User: The target is a bacterial XRE family transcriptional regulator, possibly just one domain of it, and the binder is an 86-residue minibinder.

Target: MSEAPSPVKAARGRAGLRQADLAAAVGVSRQTVVSMERGDYAPSVHLAIRIARALDSSVEELFPLPEEQ

Starting binder: SLSPAEKERLDEAIDFAIGRAFKEGKLKDGEPVTIEVRPSPGAPPVPQEVRLSKKEIKAFYRLFLKNYPDEVDEKLVKAFLKFLSQ

A model of the two together, with the target as the first chain:
């Protein structure tokens, strides 16, 4: 079984956006979007809200809090 | 035009300004709040309007604590508990 895609990647795919398109929409580099989708980058809180708005999603869906300690 | 690093610093400064507004009880569902943010070091603060929904204010608080755990104080916690009780 493959790992589930990151919530950001899944939502970006539903929106029909390339990584570069999302990056431009929220004012970050394409590499920042790549790192974010890989789980290697945590956005600022305000940036997280801007990403959710750009993808017509919610912060809770895109950046869920860890369920475990 | 700002570099990627400058944009990230600006976003962090915005987070802290929103956090201060939240501690002061100024964030309300769908209502604009004016914050002051320096666009670069040494530049004068520029007013910026921020408008967050109730859902976004809750999300802001949760991620703010995750991203900046050392910024948690009694005022922040009391502001959130008051916000939830509404």
């Amino acid at each position: 079984m493959s790992e589930a895609p990151s919530p950001v990647k899944a939502a970006r795919g539903r929106a029909g956006l390339r990584q570069a398109d999302l990056a431009a929409a929220v004012g970050v580099s394409r590499q920042t979007v790549v790192s974010m989708e890989r789980g290697d980058y945590a956005p600022s809180v305000h940036l997280a809200i801007r990403i959710a708005r750009a993808l017509d999603s919610s912060v809770e869906e895109l950046f869920p809090l860890p369920e475990e300690q | 035009s700002l570099s990627p690093a400058e944009k990230e610093r600006l976003d962090e400064a915005i987070d802290f300004a929103i956090g201060r507004a939240f501690k002061e009880g100024k964030l309300k569902d769908g209502e604009p709040v004016t914050i002051e943010v320096r666009p670069s070091p040494g530049a004068p603060p520029v007013p910026q309007e921020v408008r967050l929904s109730k859902k976004e204010i809750k999300a802001f608080y949760r991620l703010f604590l995750k991203n900046y755990p050392d910024e948690v104080d009694e005022k922040l916690v009391k502001a959130f508990l008051k916000f939830l009780s509404q």

What is the site like?

Expert: It is a largely helical surface, with the target's hydrophobic V45, I49 and V59 alongside its polar S44, H46 and R53. Binder helix 1 lies against target residues 41 to 46, while helix 2 covers the hydrophobic patch. All structures and outcomes here are computed, and none is measured.

User: Round 1 makes the binder substitutions E8Y and E56D. What happens?

Expert: The pair ranks far worse than the start, with no reliable pose. E8 lay against target Y41, while E56 touched target I49 and formed a salt bridge with R53. The shorter aspartate may not reach, but either change could be responsible.

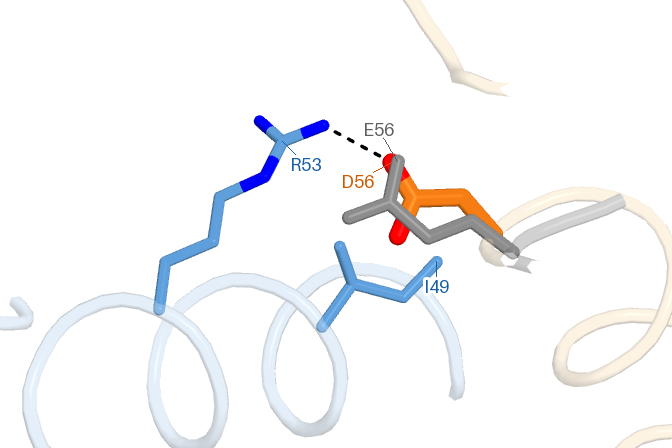
E56D near target I49 and R53, with the old side chain gray, the new one orange and target residues blue. In every panel, a dashed line is a polar contact in that particular model; the text goes by what most predictions agree on, which may be fewer bonds.

User: And R9D with L63W?

Expert: Predicted binding is much weaker, and the binder's placement becomes uncertain. R9 had no lasting contact, but L63 rested on target V45 and V59, where tryptophan may be too bulky.

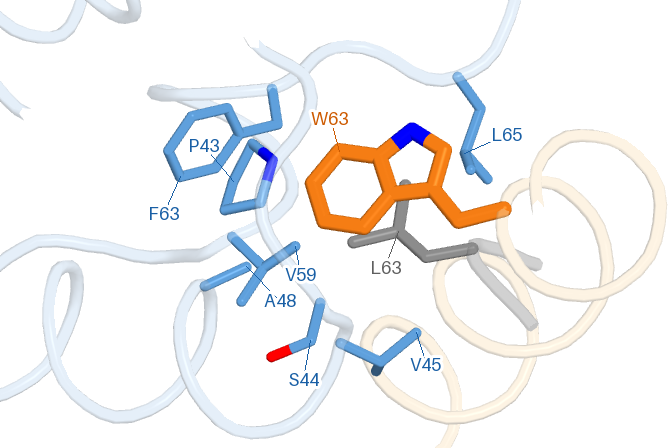
L63W among target V45, A48, V59 and F63.

User: What about D11V alone?

Expert: It is a large predicted loss. D11 only grazed target S44, L47 and R50, which hardly explains why the variant has no dependable pose.

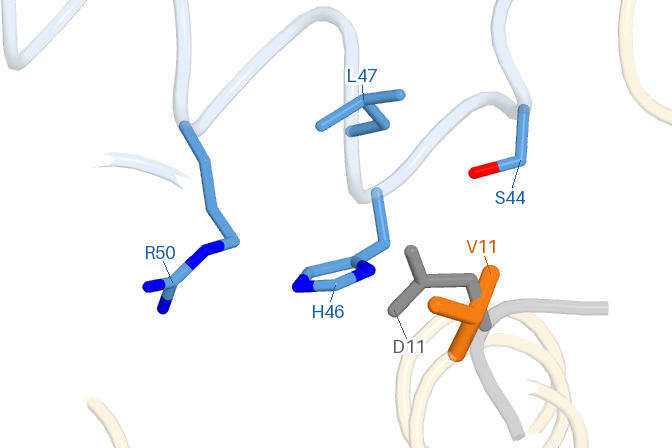
D11V near target S44, H46, L47 and R50.

User: Round 4 tries A59V.

Expert: It underperforms in silico. Either side chain touches the target's own V59, and binder E8 even gains contacts with target V28 and T32. The contacts don't explain the loss, though valine does suit helices less well than alanine.

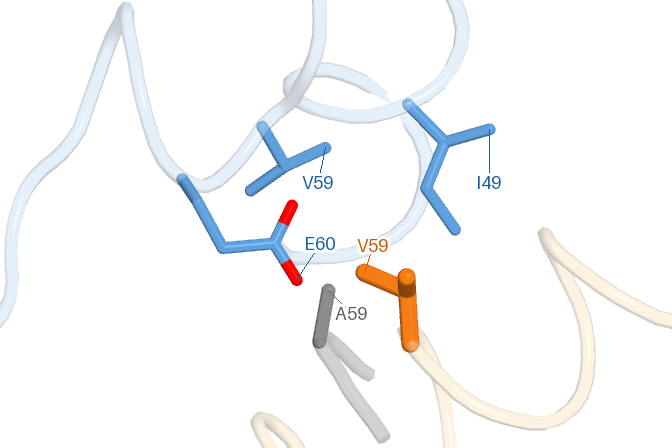
Binder A59V near target I49, V59 and E60.

User: How do K7A and D15N fare?

Expert: The modelled interaction gets much weaker, leaving no trustworthy pose. K7 just brushed target G27, whereas D15 lay against target S44 and V45 and hydrogen-bonded to the backbone of V45 and H46. Aspartate suits the exposed NH groups at a helix's start, so losing its charge is the likelier cause.

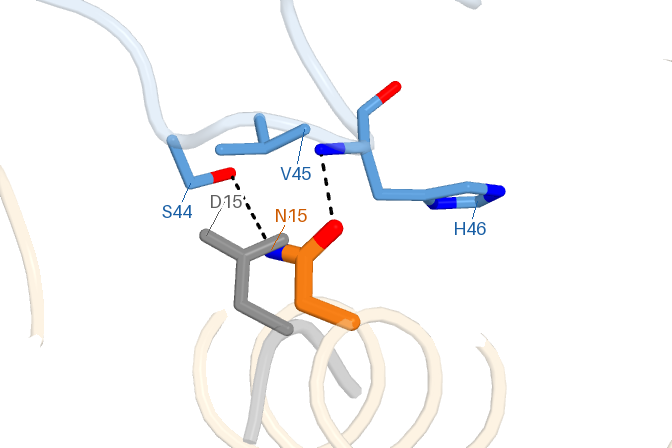
D15N beside target S44, V45 and H46.

User: Next come E56Y and F64I.

Expert: Together they rank far worse, without a settled pose. Tyrosine cannot keep E56's salt bridge to target R53. F64 scarcely met target V45, but might support the binder's fold.

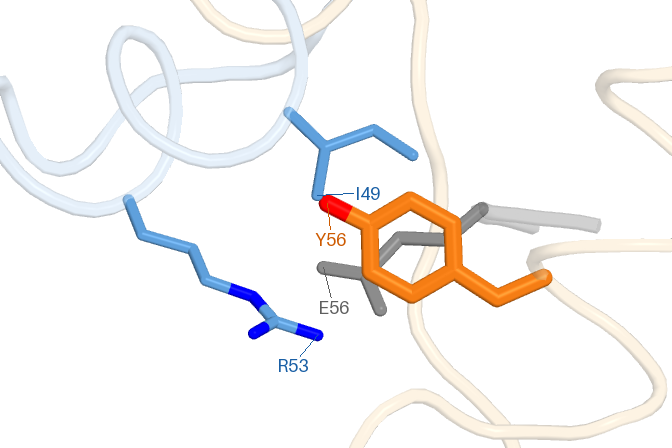
E56Y near target I49 and R53, with the variant laid onto the earlier pose.

User: What do D11S and Y68F do?

Expert: Predicted binding is weaker, and the pose is uncertain. D11 skimmed target S44, L47 and R50, and Y68 skimmed S44 and V45. Such faint contacts offer no clear cause.

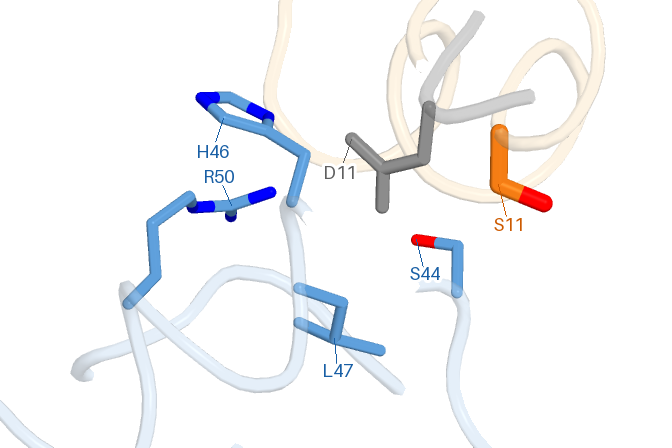
D11S near target S44, H46, L47 and R50.

User: And F60L?

Expert: It underperforms badly in silico. F60 sat on target V45 and I49, and with leucine no convincing pose emerges. The broad ring probably fills this hydrophobic surface as a smaller side chain cannot.

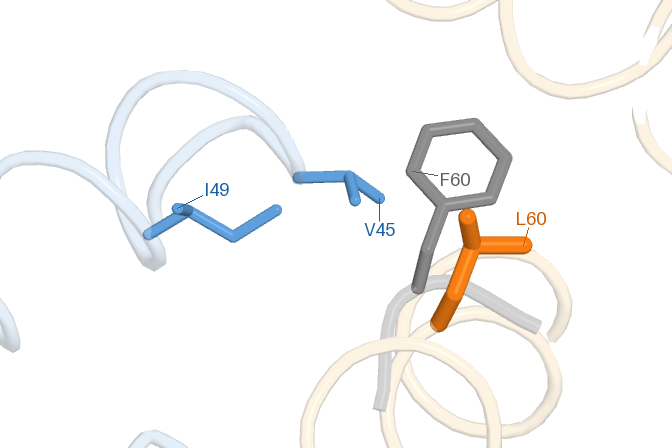
F60L beside target V45 and I49.

User: Round 9 is E12V.

Expert: This is a predicted gain, and it replaces the start as the running best. Neither residue contacts the target steadily, so any effect is presumably indirect, perhaps through removing a charge near binder D11 and D15.

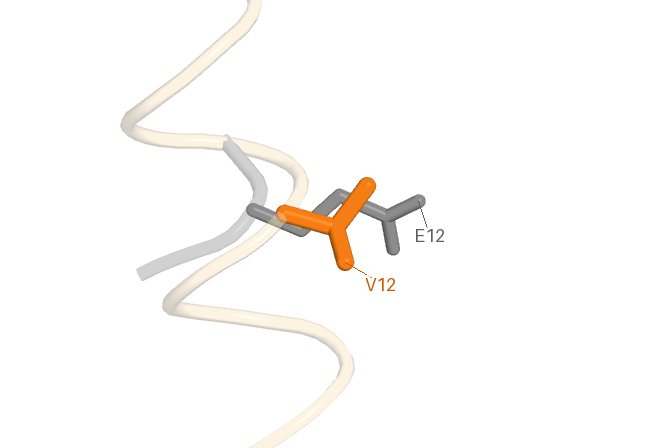
E12V, with no target residue close enough to draw.

User: On that design, what about D11V with N67R?

Expert: They rank far worse, with no reliable placement. In the running best, D11 forms a salt bridge with target R50, and N67 hydrogen-bonds to the backbone of target P43. Valine cannot make that bridge, and arginine may be too long for that bond.

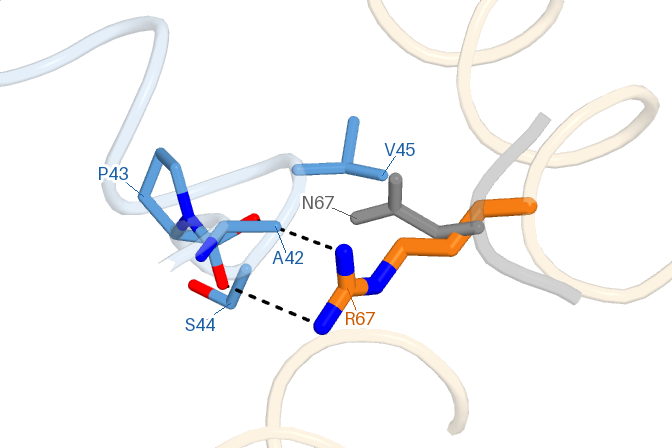
N67R near target A42, P43, S44 and V45.

User: How does A59V do in this background?

Expert: The modelled interaction gets weaker again. Contact with target V59 persists, but binder R62 leaves target L65. Both results suggest alanine fits better than the branched valine.

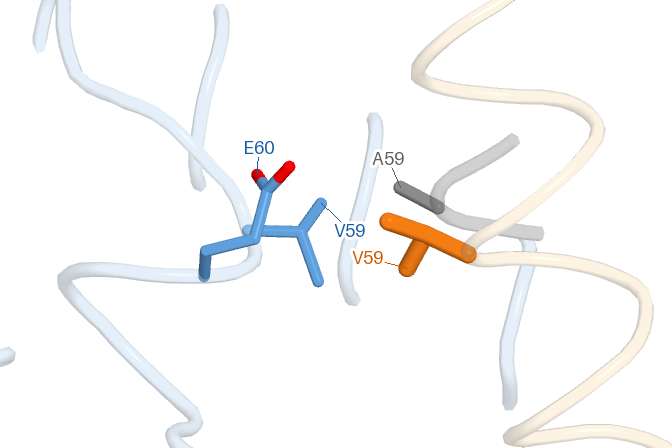
Binder A59V beside target V59 and E60.

User: Round 12 pairs L63M with K66Y.

Expert: The pair outperforms the running best in silico and is kept. L63 touched target V45, V59 and F63, while M63 lies on V45 and A48. Y66 retains lysine's contact with target L65 and adds P66, a good partner for an aromatic ring. Better packing may outweigh the loss of the bridge from D11 to target R50 and of R62's contact with target L65, though neither substitution is isolated.

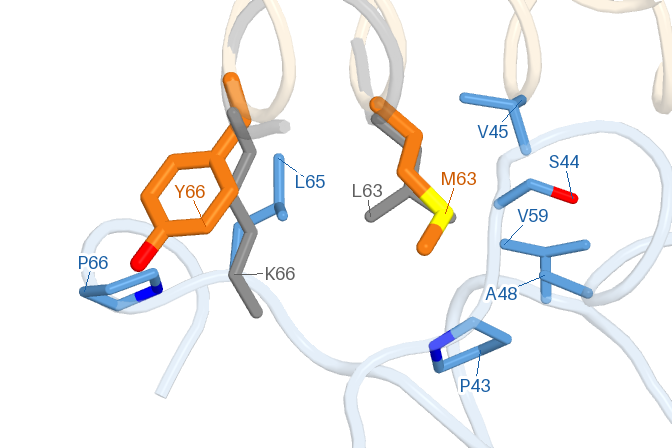
L63M and K66Y near target V45, A48, V59, L65 and P66.

User: What about D11V with I14A?

Expert: Predicted binding is stronger, and both join the running best. D11 only brushed target S44 and L47, whereas V11 rests on target R50 and hydrogen-bonds through its backbone to H46. A14 still touches target H46, and binder E8 gains contacts with target V28, S29 and T32.

D11V featured in two earlier losses, so context matters. The smaller A14 may let helix 1 settle differently, but the previously kept changes could also contribute.

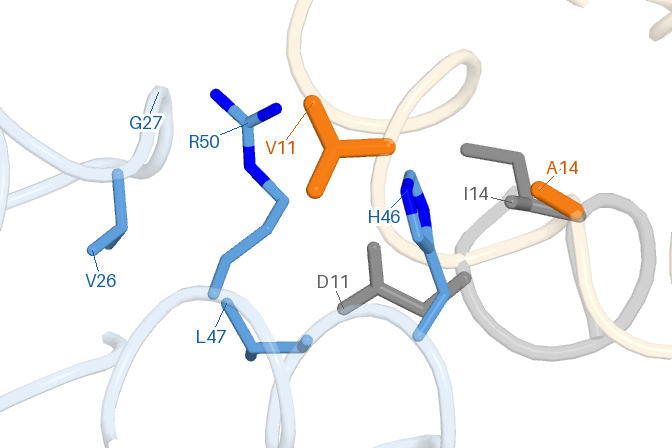
D11V and I14A near target H46, L47 and R50, with the old binder laid onto the new pose.

User: Then E8D?

Expert: It ranks worse. Like E8, D8 touches target V28 and hydrogen-bonds to T32 and the S29 backbone, and it adds further contact with S29. Binder V11 trades target R50 for V28, while V12 gains target L47. The shorter acid may pull helix 1 into a less favorable position.

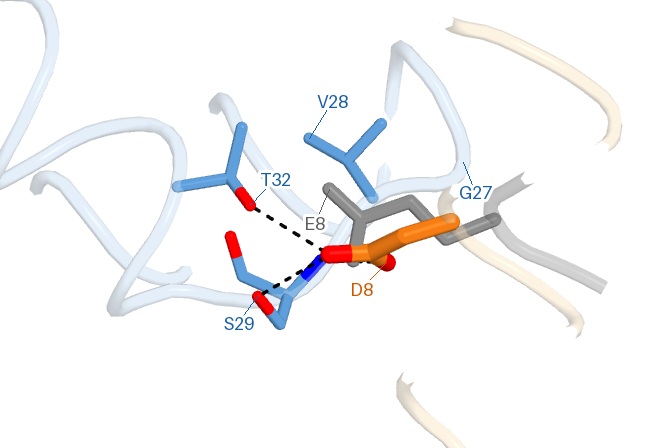
E8D beside target V28, S29 and T32.

User: And V11L with E56D?

Expert: They bring a large predicted loss and no dependable pose. Leucine may crowd the spot V11 occupies by target H46 and R50, while aspartate may fall short of target R53.

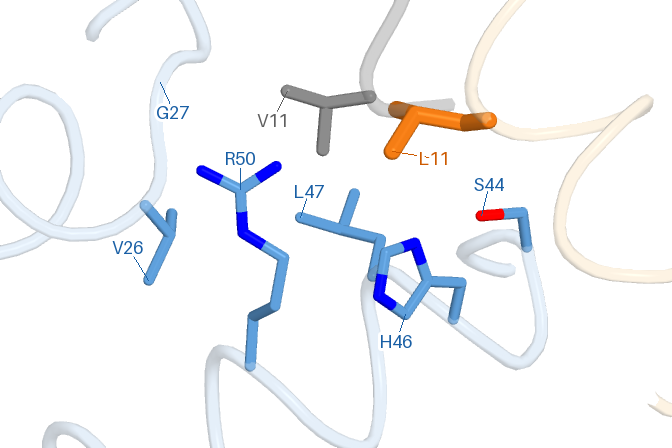
V11L near target H46, L47 and R50.

User: Round 16 combines E8Y and A59F.

Expert: The modelled interaction weakens sharply, and the pose is unresolved. Tyrosine probably cannot reproduce E8's hydrogen bonds to target S29 and T32. Phenylalanine also adds bulk against target V59, where even valine was disfavored.

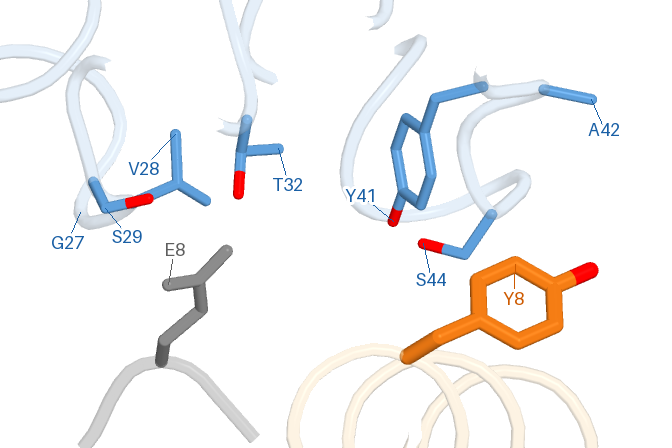
E8Y near target V28, S29, T32 and Y41, with the variant laid onto the earlier pose.

User: What follows from A14N and E56T?

Expert: That design ranks far worse, with no credible pose. Asparagine puts a polar group where A14 meets target H46, and threonine lacks the charge and reach for target R53.

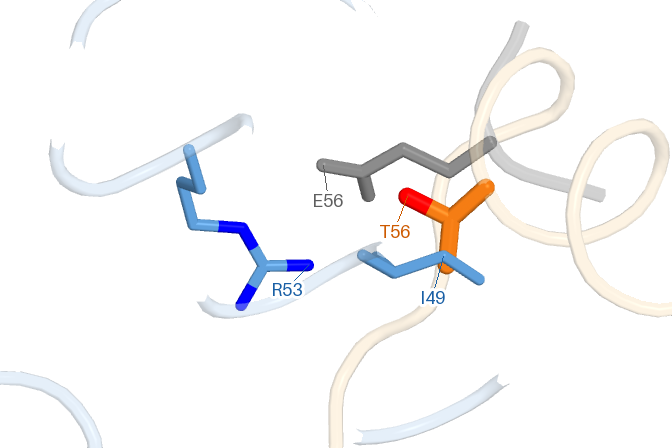
E56T near target I49 and R53, with the variant laid onto the earlier pose.

User: And E8V alone?

Expert: Predicted binding is far weaker, and the placement uncertain. Valine's side chain cannot hydrogen-bond to target S29 or T32, which suggests E8 helps anchor helix 1.

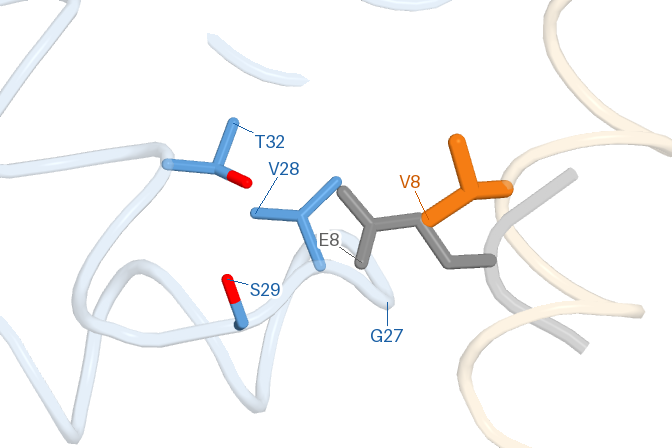
E8V near target V28, S29 and T32.

User: What about F64V with N67Q?

Expert: They underperform heavily in silico. F64 grazed target V45, and N67 by now only grazed P43, S44 and V45. Neither replacement keeps a steady contact, the pose shifts, and binder V12 loses a backbone hydrogen bond to target S44. The original residues may help position helix 2.

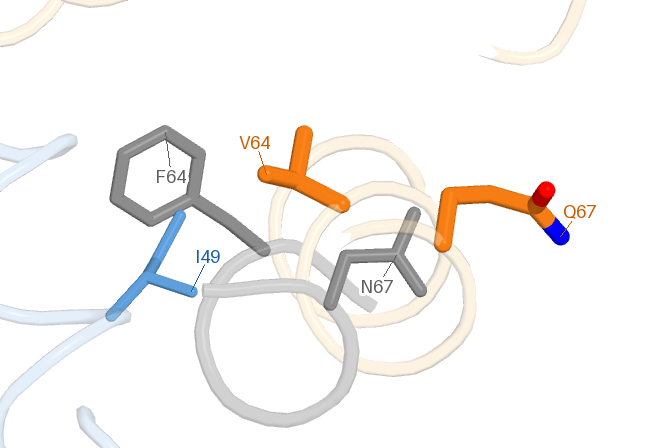
N67Q and F64V with target I49, with the old binder laid onto the new pose.

User: Which design is best overall?

Expert: The one from round 13, carrying D11V, E12V, I14A, L63M and K66Y. It ranks far better than the start, and its interface is confidently predicted.

Final binder: SLSPAEKERLVVAADFAIGRAFKEGKLKDGEPVTIEVRPSPGAPPVPQEVRLSKKEIKAFYRMFLYNYPDEVDEKLVKAFLKFLSQ

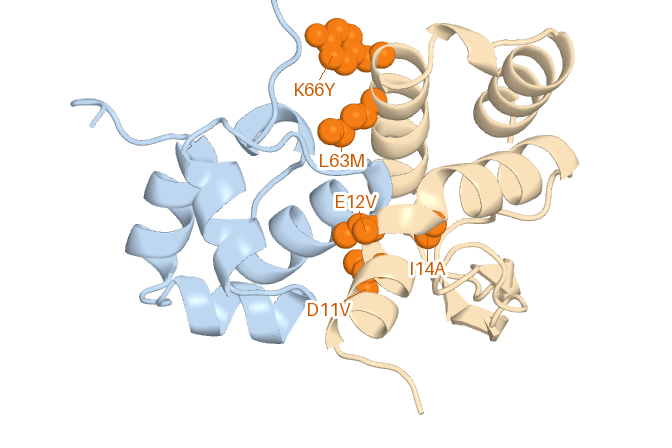
The final complex, with the target pale blue, the binder pale orange and the changed side chains as orange spheres.

User: So what does this target want from a binder?

Expert: On helix 1, the predictions favor a long acid at position 8 for target S29 and T32, and aspartate at 15 for the backbone of target V45 and H46. They also favor valine at 12, and V11 together with A14 near target H46 and R50.

On helix 2, they favor glutamate at 56 for target R53, a small residue at 59 and phenylalanine at 60 on target V45 and I49. Flexible M63 and aromatic Y66 extend the packing to target A48, L65 and P66. Support for positions 14, 15, 56, 63 and 66 comes only from paired substitutions.

The predictions argue against shortening or neutralizing the acids at 8, 15 and 56, enlarging 59, shrinking 60, or assuming that lightly touching residues such as F64 and N67 are free to change.